Target, the CRISPR-associated endoribonuclease Cas2 from Pseudomonadota: MKWIIAYDIADKKRLTRAHRYLRNIAIPLQNSTFLFSGSLKALETHFAVLTANLNAKEDDVRAYPLYGKLYNLGQRALPEGILLIDFPETHLARLPENP

Starting binder, a 126-residue nanobody: QVQLVESGGGLVQAGGSLRLSCAASGLTFSTYTMAWFRRAPGKEREFVAAIFRSSGITYYADSVKGRFTISRDHAKNTVSLQMNSLRPEDTAVYYCAALRFMLTFMYYLEDEYAYWGQGTRVTVSA

In silico complex, binder last:
């Protein structure tokens, strides 16, 4: 199952630590947004580790299930790591077609 | 229709214990992160404890850590709060709640919760 992890971390040191952790378990999509592939149980465990040193009053982390296809409207290359995770299930390089 | 009903409140002496229970209809606790909040007289409602829906990982407010234990029973579709070493400052109405988002670090904010019980009163005498 695929998940979008999004975060807004106020402190630079906490942000750097969180980003470093996320790069070990997920693929960066864009600023403060990662693609995680795994079970909800695994995600909840990573979430607990990720948030252990965050500030509950200043920081926000959320995870949403990803269903369907991704649409890329830009010319910017996708992160290289996406290609290594069999991205075709989560990767789409064109706009939705007209009805 | 979702309904959460708390029970188990009452009067207890300081140092004593109580076990609160929250029963649900119209939802299955295994599909929601569940939490307890409390409102002391003259204060705003505050976070007490939460339990994640899949892993069963728990979180506690610092003021109750080591004294309170949140748990759930999937067969009975209930979530419970075991409160030990109770203090007068634990006197409050205790509310059960179900989380609006599937997973969020903001589990301590009441605005994140979609469903609430009516509350059960706990009074801890000196």
């Amino acid at each position: 199952m695929k998940w979008i992890i999004a975060y807004d971390i106020a402190d630079k040191k906490r942000l750097t630590r969180a980003h470093r952790y996320l790069r070990n378990i997920a693929i960066p999509l864009q600023n403060s947004t990662f693609l995680f592939s795994g079970s909800l149980k695994a995600l909840e465990t990573h979430f607990a580790v990720l948030t252990a040193n965050l500030n509950a009053k200043e920081d926000d982390v959320r995870a949403y299930p990803l269903y369907g296809k991704l649409y890329n409207l830009g010319q910017r290359a996708l992160p290289e790591g996406i290609l290594l995770i069999d991205f075709p299930e989560t990767h789409l390089a064109r706009l939705p077609e007209n009805p | 229709q979702v309904q959460l009903v708390e029970s188990g409140g009452g009067l207890v002496q300081a140092g004593g214990s109580l076990r609160l229970s929250c029963a649900a209809s119209g939802l299955t606790f295994s599909t929601y992160t569940m939490a307890w909040f409390r409102r002391a007289p003259g204060k705003e409602r505050e976070f007490v404890a939460a339990i994640f829906r899949s892993s069963g990982i728990t979180y506690y407010a610092d003021s109750v850590k080591g004294r309170f234990t949140i748990s759930r029973d999937h067969a009975k579709n209930t979530v419970s709060l075991q409160m030990n070493s109770l203090r007068p400052e634990d006197t409050a109405v205790y509310y059960c709640a179900a989380l609006r988002f599937m997973l969020t670090f903001m589990y301590y904010l009441e605005d994140e919760y979609a469903y609430w019980g009516q509350g059960t009163r706990v009074t801890v005498s000196a």

The site on Cas2 comprised a helical face from Leu40 to Thr51, a loop from Ala56 to Asp59 and a strand from Asp60 to Pro65, along with Trp3 and Tyr67. Residues are numbered sequentially along each chain, without an antibody numbering scheme. Every structure and outcome here was computed, and none was measured in an experiment.

Each variant was built on the working design, meaning the best sequence up to that point. At first this was the starting nanobody, which could not be placed on Cas2 with confidence.

With S55D made in CDR2, predicted binding was poorer. The mutation replaced a small hydroxyl side chain with an acid, but neither version had a reliable pose from which to explain the loss.

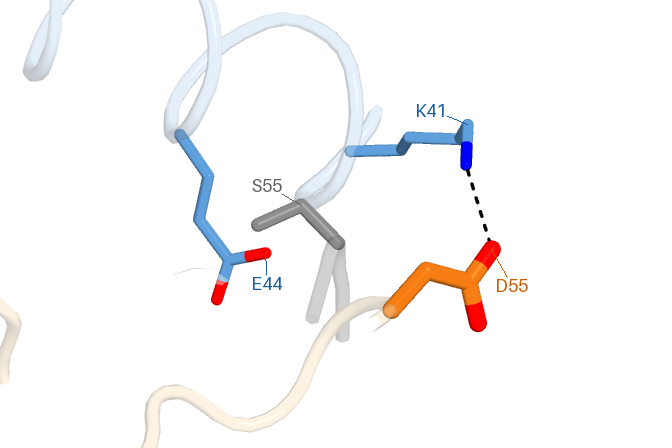
S55D near target Lys41 and Glu44, with the old side chain gray, the new one orange and target residues blue. The close-ups each come from a single predicted structure, whose polar contacts are dashed; some don't hold up in repeat predictions, and the text doesn't count them.

Edited by S55R, the binder was expected to bind less strongly. Its placement remained uncertain, so the lesson was only that neither charge helped at this position.

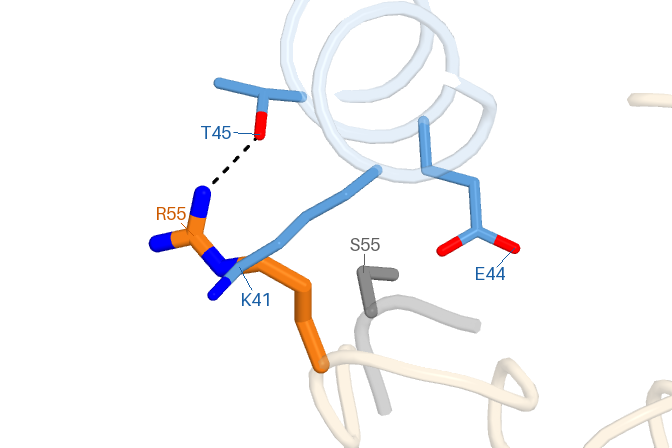
S55R near target Lys41, Glu44 and Thr45.

Introduced into CDR2, F52Y produced no net change in computed binding and was not kept. Adding a hydroxyl to the ring left the pose unresolved.

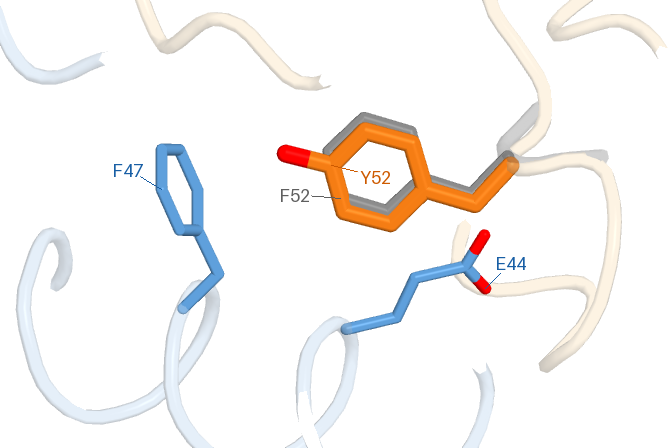
F52Y beside target Glu44 and Phe47.

For the L103W variant, in CDR3, the predicted strength of binding shrank. Tryptophan is much bulkier than leucine, but there were no dependable contacts to interpret.

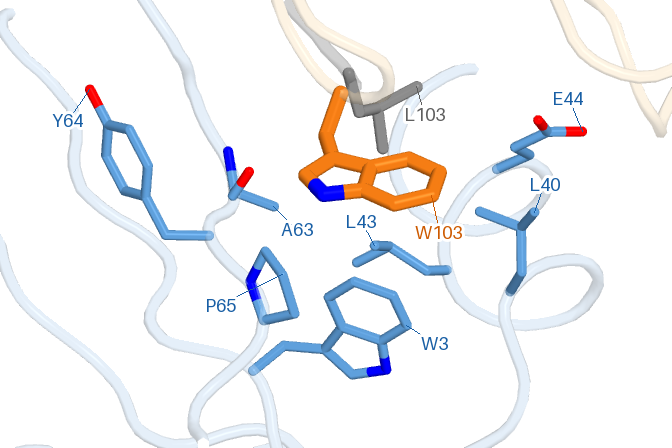
L103W among target residues including Trp3, Leu43, Glu44 and Ala63.

The F52A variant was predicted to be an impaired binder. Because tyrosine had been tolerated, this hinted that the aromatic ring mattered, although the binding geometry was still unclear.

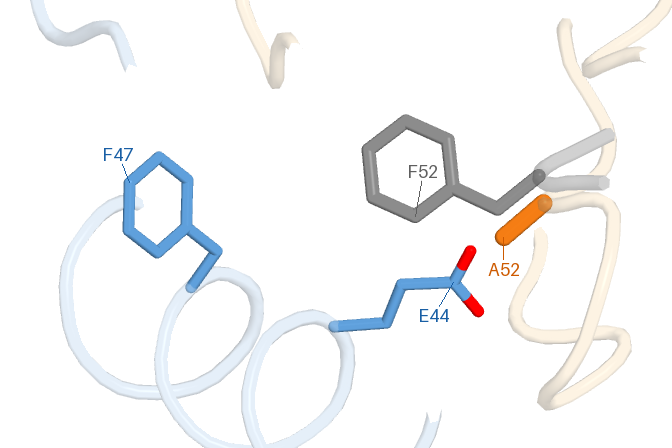
F52A beside target Glu44 and Phe47.

What S55Y did to modelled binding was weaken it, again without a trustworthy pose. Acidic, basic and aromatic replacements had now all fared worse than the smaller serine.

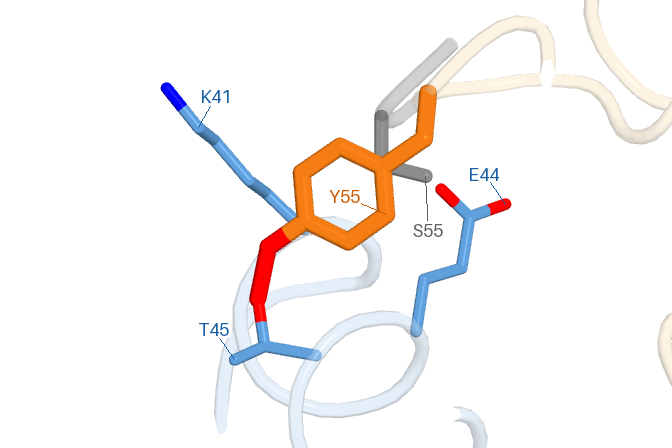
S55Y near target Lys41, Glu44 and Thr45.

With G56A made in CDR2, predicted binding was comparable. The new alanine made no consistent contact with Cas2, and the starting sequence remained the working design.

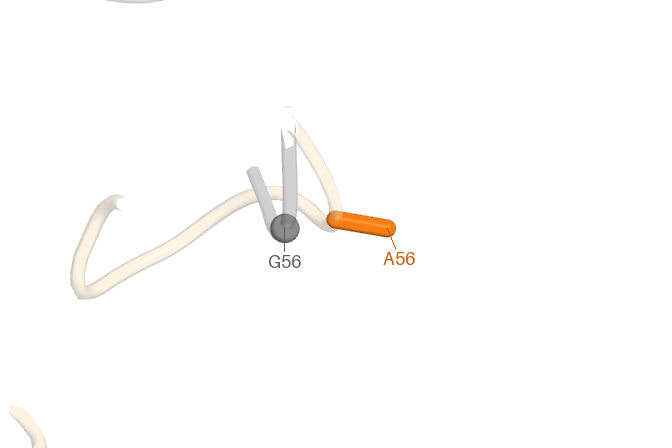
G56A, with no target residue close enough to be drawn.

Edited by F105N in CDR3, the binder was expected to bind far more strongly, and a defined pose emerged. Asn105 rested against target Thr51 and hydrogen-bonded to the backbone of target Asp59 and Val61, while its own backbone paired with that of Val61. An amide can satisfy exposed backbone groups as a phenyl ring cannot, which probably helped anchor CDR3 along the target strand. This variant became the working design.

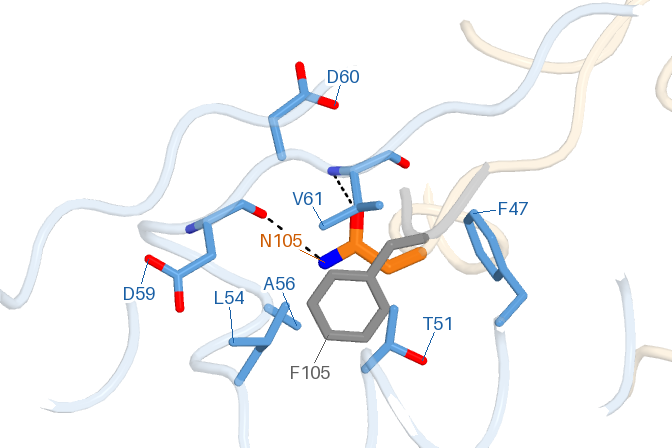
F105N among target residues including Thr51, Asp59 and Val61.

Introduced together, F29Y/M106R produced a gain in predicted binding. In CDR3, Met106 had simply leaned on target Asp60. Arg106 kept that contact, added a salt bridge to it, and hydrogen-bonded to the backbone of target Ala56, Lys57 and Asp59, although binder Met102 lost its contact with target Arg62.

Arginine suits an acidic loop with available carbonyls, and position 29 in CDR1 had no lasting target contact before or after. Arg106 was therefore the likelier contributor, but neither mutation was tested alone. Both were carried forward.

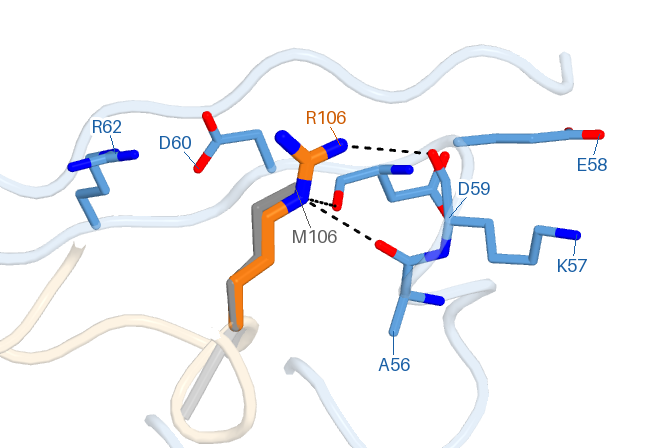
M106R beside target Ala56 through Asp60 and Arg62.

When L103W was made in this new working design, computed binding strength fell sharply. Leu103 had nestled among target Leu43, Glu44, Phe47 and Ala63, sharing a backbone hydrogen bond with Ala63. With tryptophan, the binder could no longer be placed reliably, suggesting that the indole was too large for the space between helix and strand.

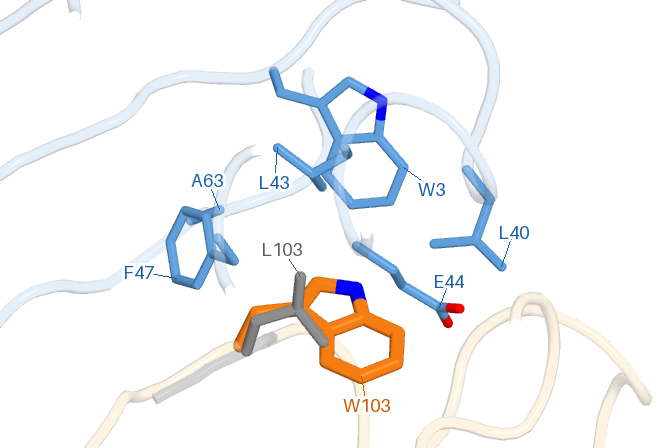
L103W among target residues including Leu43, Glu44, Phe47 and Ala63.

The T104M/E112Q variant, with both mutations in CDR3, was predicted to be an equivalent binder and was set aside. Like threonine, Met104 only grazed target Phe47, Val61 and Arg62, while Gln112 replaced a salt bridge to target Arg62 with a hydrogen bond. Binder Met102 and Asn105 gained packing, but Arg106 lost its salt bridge to target Asp60 and its bond to the Asp59 backbone. These shifts may have cancelled out.

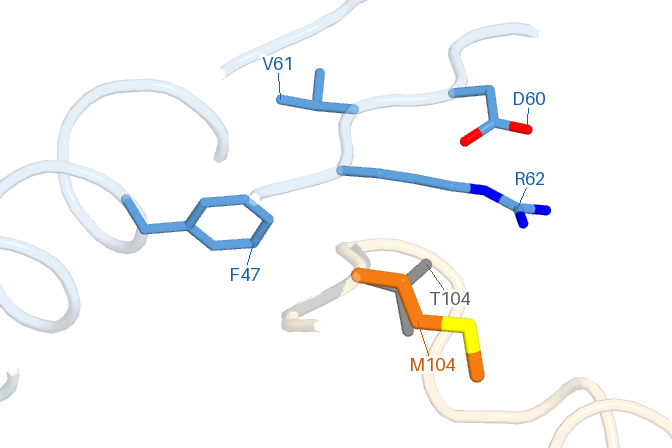
T104M near target Phe47, Asp60, Val61 and Arg62.

What F52N/S55A did to predicted binding was weaken it greatly. Binder Phe52 had lain against target Glu44 and Phe47, whereas asparagine reached only Glu44. Ala55 kept the backbone hydrogen bond to target Glu44 but lacked the one made by the serine hydroxyl. Either loss could have loosened the hold of CDR2 on the helix, and the variant did not separate them.

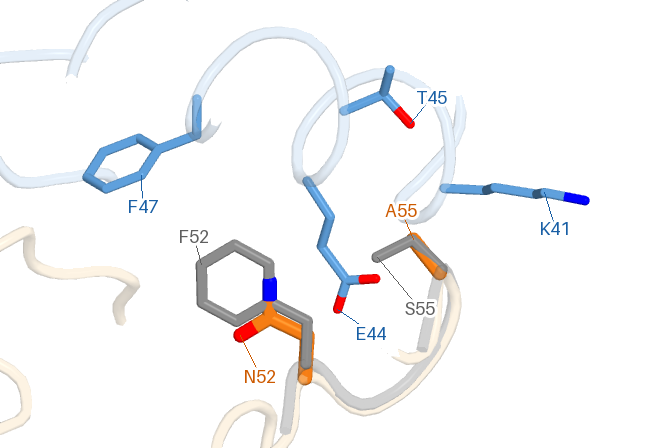
F52N/S55A beside target Lys41, Glu44, Thr45 and Phe47.

With S54N/Y59I made in CDR2, modelled binding was far poorer. Asn54 preserved serine's contacts with target Leu40, Lys41 and Glu44. Ile59 lost tyrosine's glancing contact with target Ala48 and Thr51, and binder Phe52 came away from target Phe47, while Met102 regained target Arg62. The direct contacts hardly explained so large a drop, though one or both original residues may have supported the shape of CDR2.

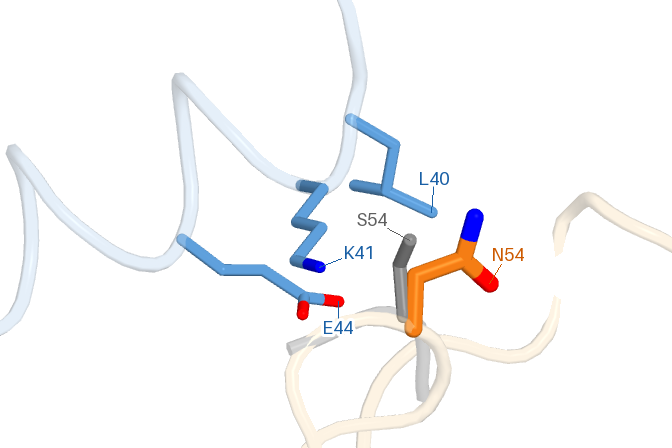
S54N beside target Leu40, Lys41 and Glu44.

Edited by L103Q, the binder was expected to bind much less strongly. Glutamine retained the backbone bond to target Ala63 but packed only against Phe47, and binder Phe52 lost its own contact with that ring. A polar amide was apparently a poor substitute for leucine in this largely hydrophobic recess.

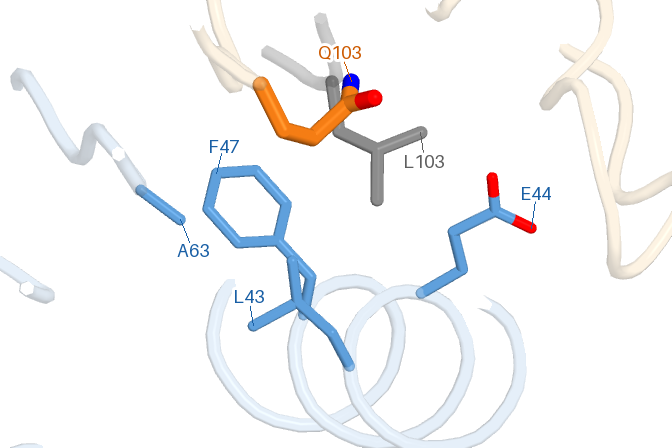
L103Q among target Leu43, Glu44, Phe47 and Ala63.

Introduced into the working design, F52L/L103V produced a large loss in computed binding. Leu52 no longer reached target Phe47, and Val103 kept target Leu43 and Phe47 but stopped packing against Glu44 and Ala63. Binder Ile57 also left target Ala48, and new contacts from binder Ser54 and Met102 did not compensate. Both replacements were hydrophobic, so size and shape seemed to matter too, though the share of each mutation was unknown.

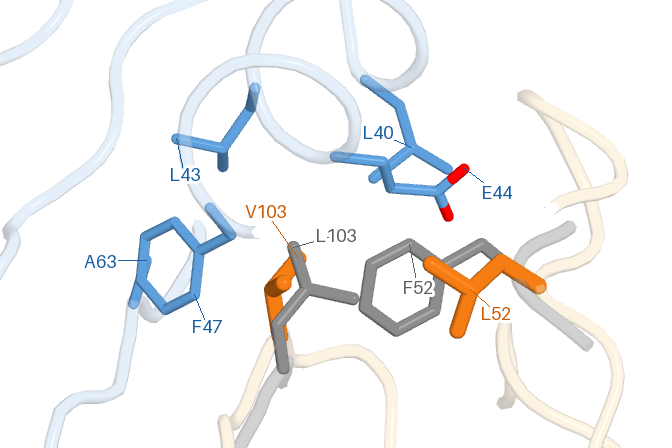
F52L/L103V among target Leu40, Leu43, Glu44, Phe47 and Ala63.

For the N105L variant, the predicted strength of binding shrank. Leucine packed more widely, against target Thr51, Leu54, Ala56, Asp59 and Asp60, and kept the backbone pairing with Val61, but it could not make asparagine's side-chain hydrogen bonds. Neighbouring Arg106 also lost its salt bridge and its bonds to target Ala56 and Lys57. Together with the earlier phenylalanine, this suggested that position 105 benefited more from hydrogen bonding than from hydrophobic bulk.

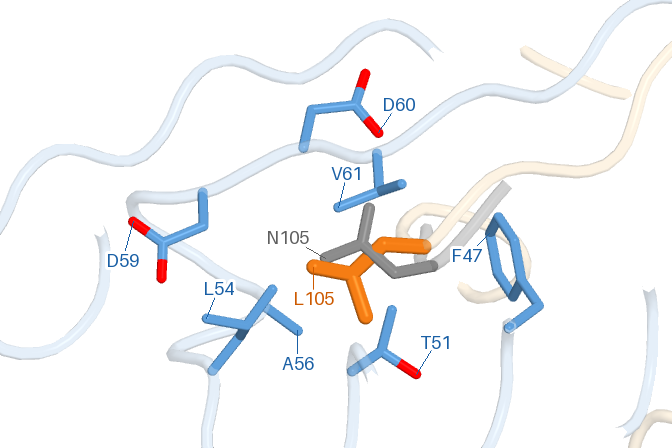
N105L among target residues including Thr51, Leu54, Asp59 and Val61.

The Y108P variant, in CDR3, was predicted to be a severely impaired binder. Tyr108 had rested on target Ala56 and hydrogen-bonded to its backbone, and proline did neither. Binder Arg106 also lost bonds to target Ala56 and Asp59, and Leu103 lost contact with target Glu44. Proline's constrained backbone may thus have disturbed CDR3 more widely.

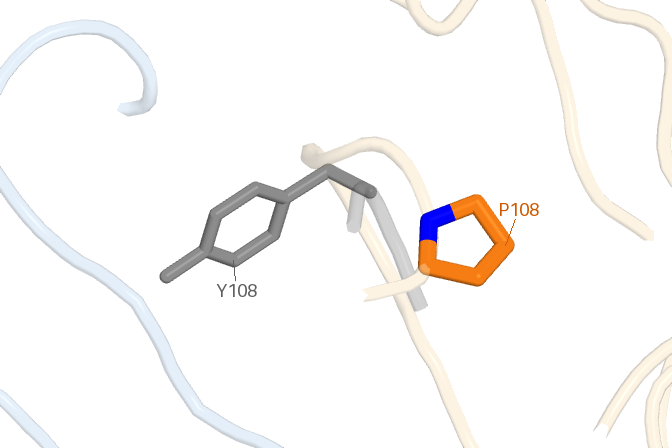
Y108P, with the old binder laid onto the new pose and no target residue close enough to be drawn.

What E112Q alone did to predicted binding was strengthen it, and the mutation was kept. Glu112 had formed a salt bridge with target Arg62, whereas Gln112 had no persistent target contact. Meanwhile binder Met102 settled against Arg62, and binder Tyr29 against target Tyr67. Exposed salt bridges often contribute little, and giving this one up may have allowed better packing elsewhere. The neutral result for T104M/E112Q suggested that Met104 had offset the benefit.

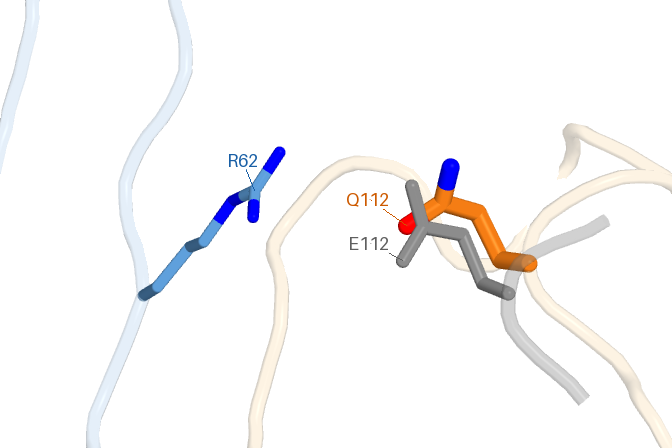
E112Q near target Arg62.

The best design overall carried F29Y/F105N/M106R/E112Q. It had a confidently modelled interface and was predicted to bind far better than the start.

Final sequence: QVQLVESGGGLVQAGGSLRLSCAASGLTYSTYTMAWFRRAPGKEREFVAAIFRSSGITYYADSVKGRFTISRDHAKNTVSLQMNSLRPEDTAVYYCAALRFMLTNRYYLEDQYAYWGQGTRVTVSA

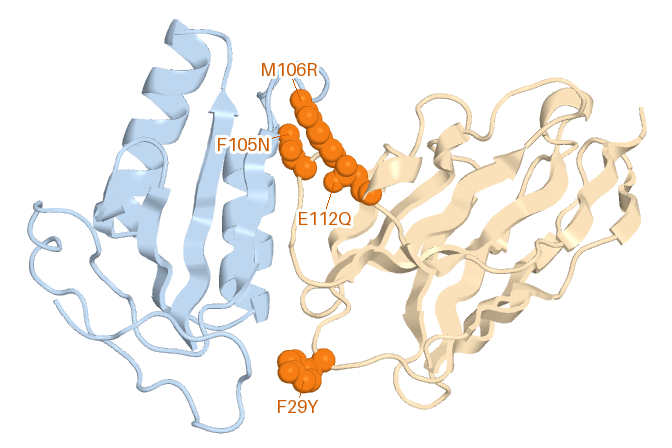
The whole final complex, with Cas2 pale blue, the binder pale orange and the side chains that differ from the start as orange spheres.

Against this target, the predictions favored a CDR3 that paired its backbone with the Cas2 strand at Val61 and Ala63. They preferred leucine at binder position 103 to fit against target Leu43 and Phe47, and asparagine at 105 to bond with the target backbone. Arginine at 106 engaged target Asp60 and the preceding loop, and tyrosine at 108 held target Ala56. Neutral glutamine was preferred to glutamate at 112, with threonine retained at 104.

Along the target helix, the favored CDR2 offered an aromatic ring at 52 for target Phe47 and small serines at 54 and 55 around target Glu44, with binder Tyr59 left in place. In CDR1, Tyr32 lay against target Trp3, Leu40 and Pro65, and Tyr29 reached target Tyr67. The predictions argued against bulky or polar replacements at binder position 103, hydrophobic side chains at 105, proline at 108, charged or large residues at 55, and loss of the ring at 52.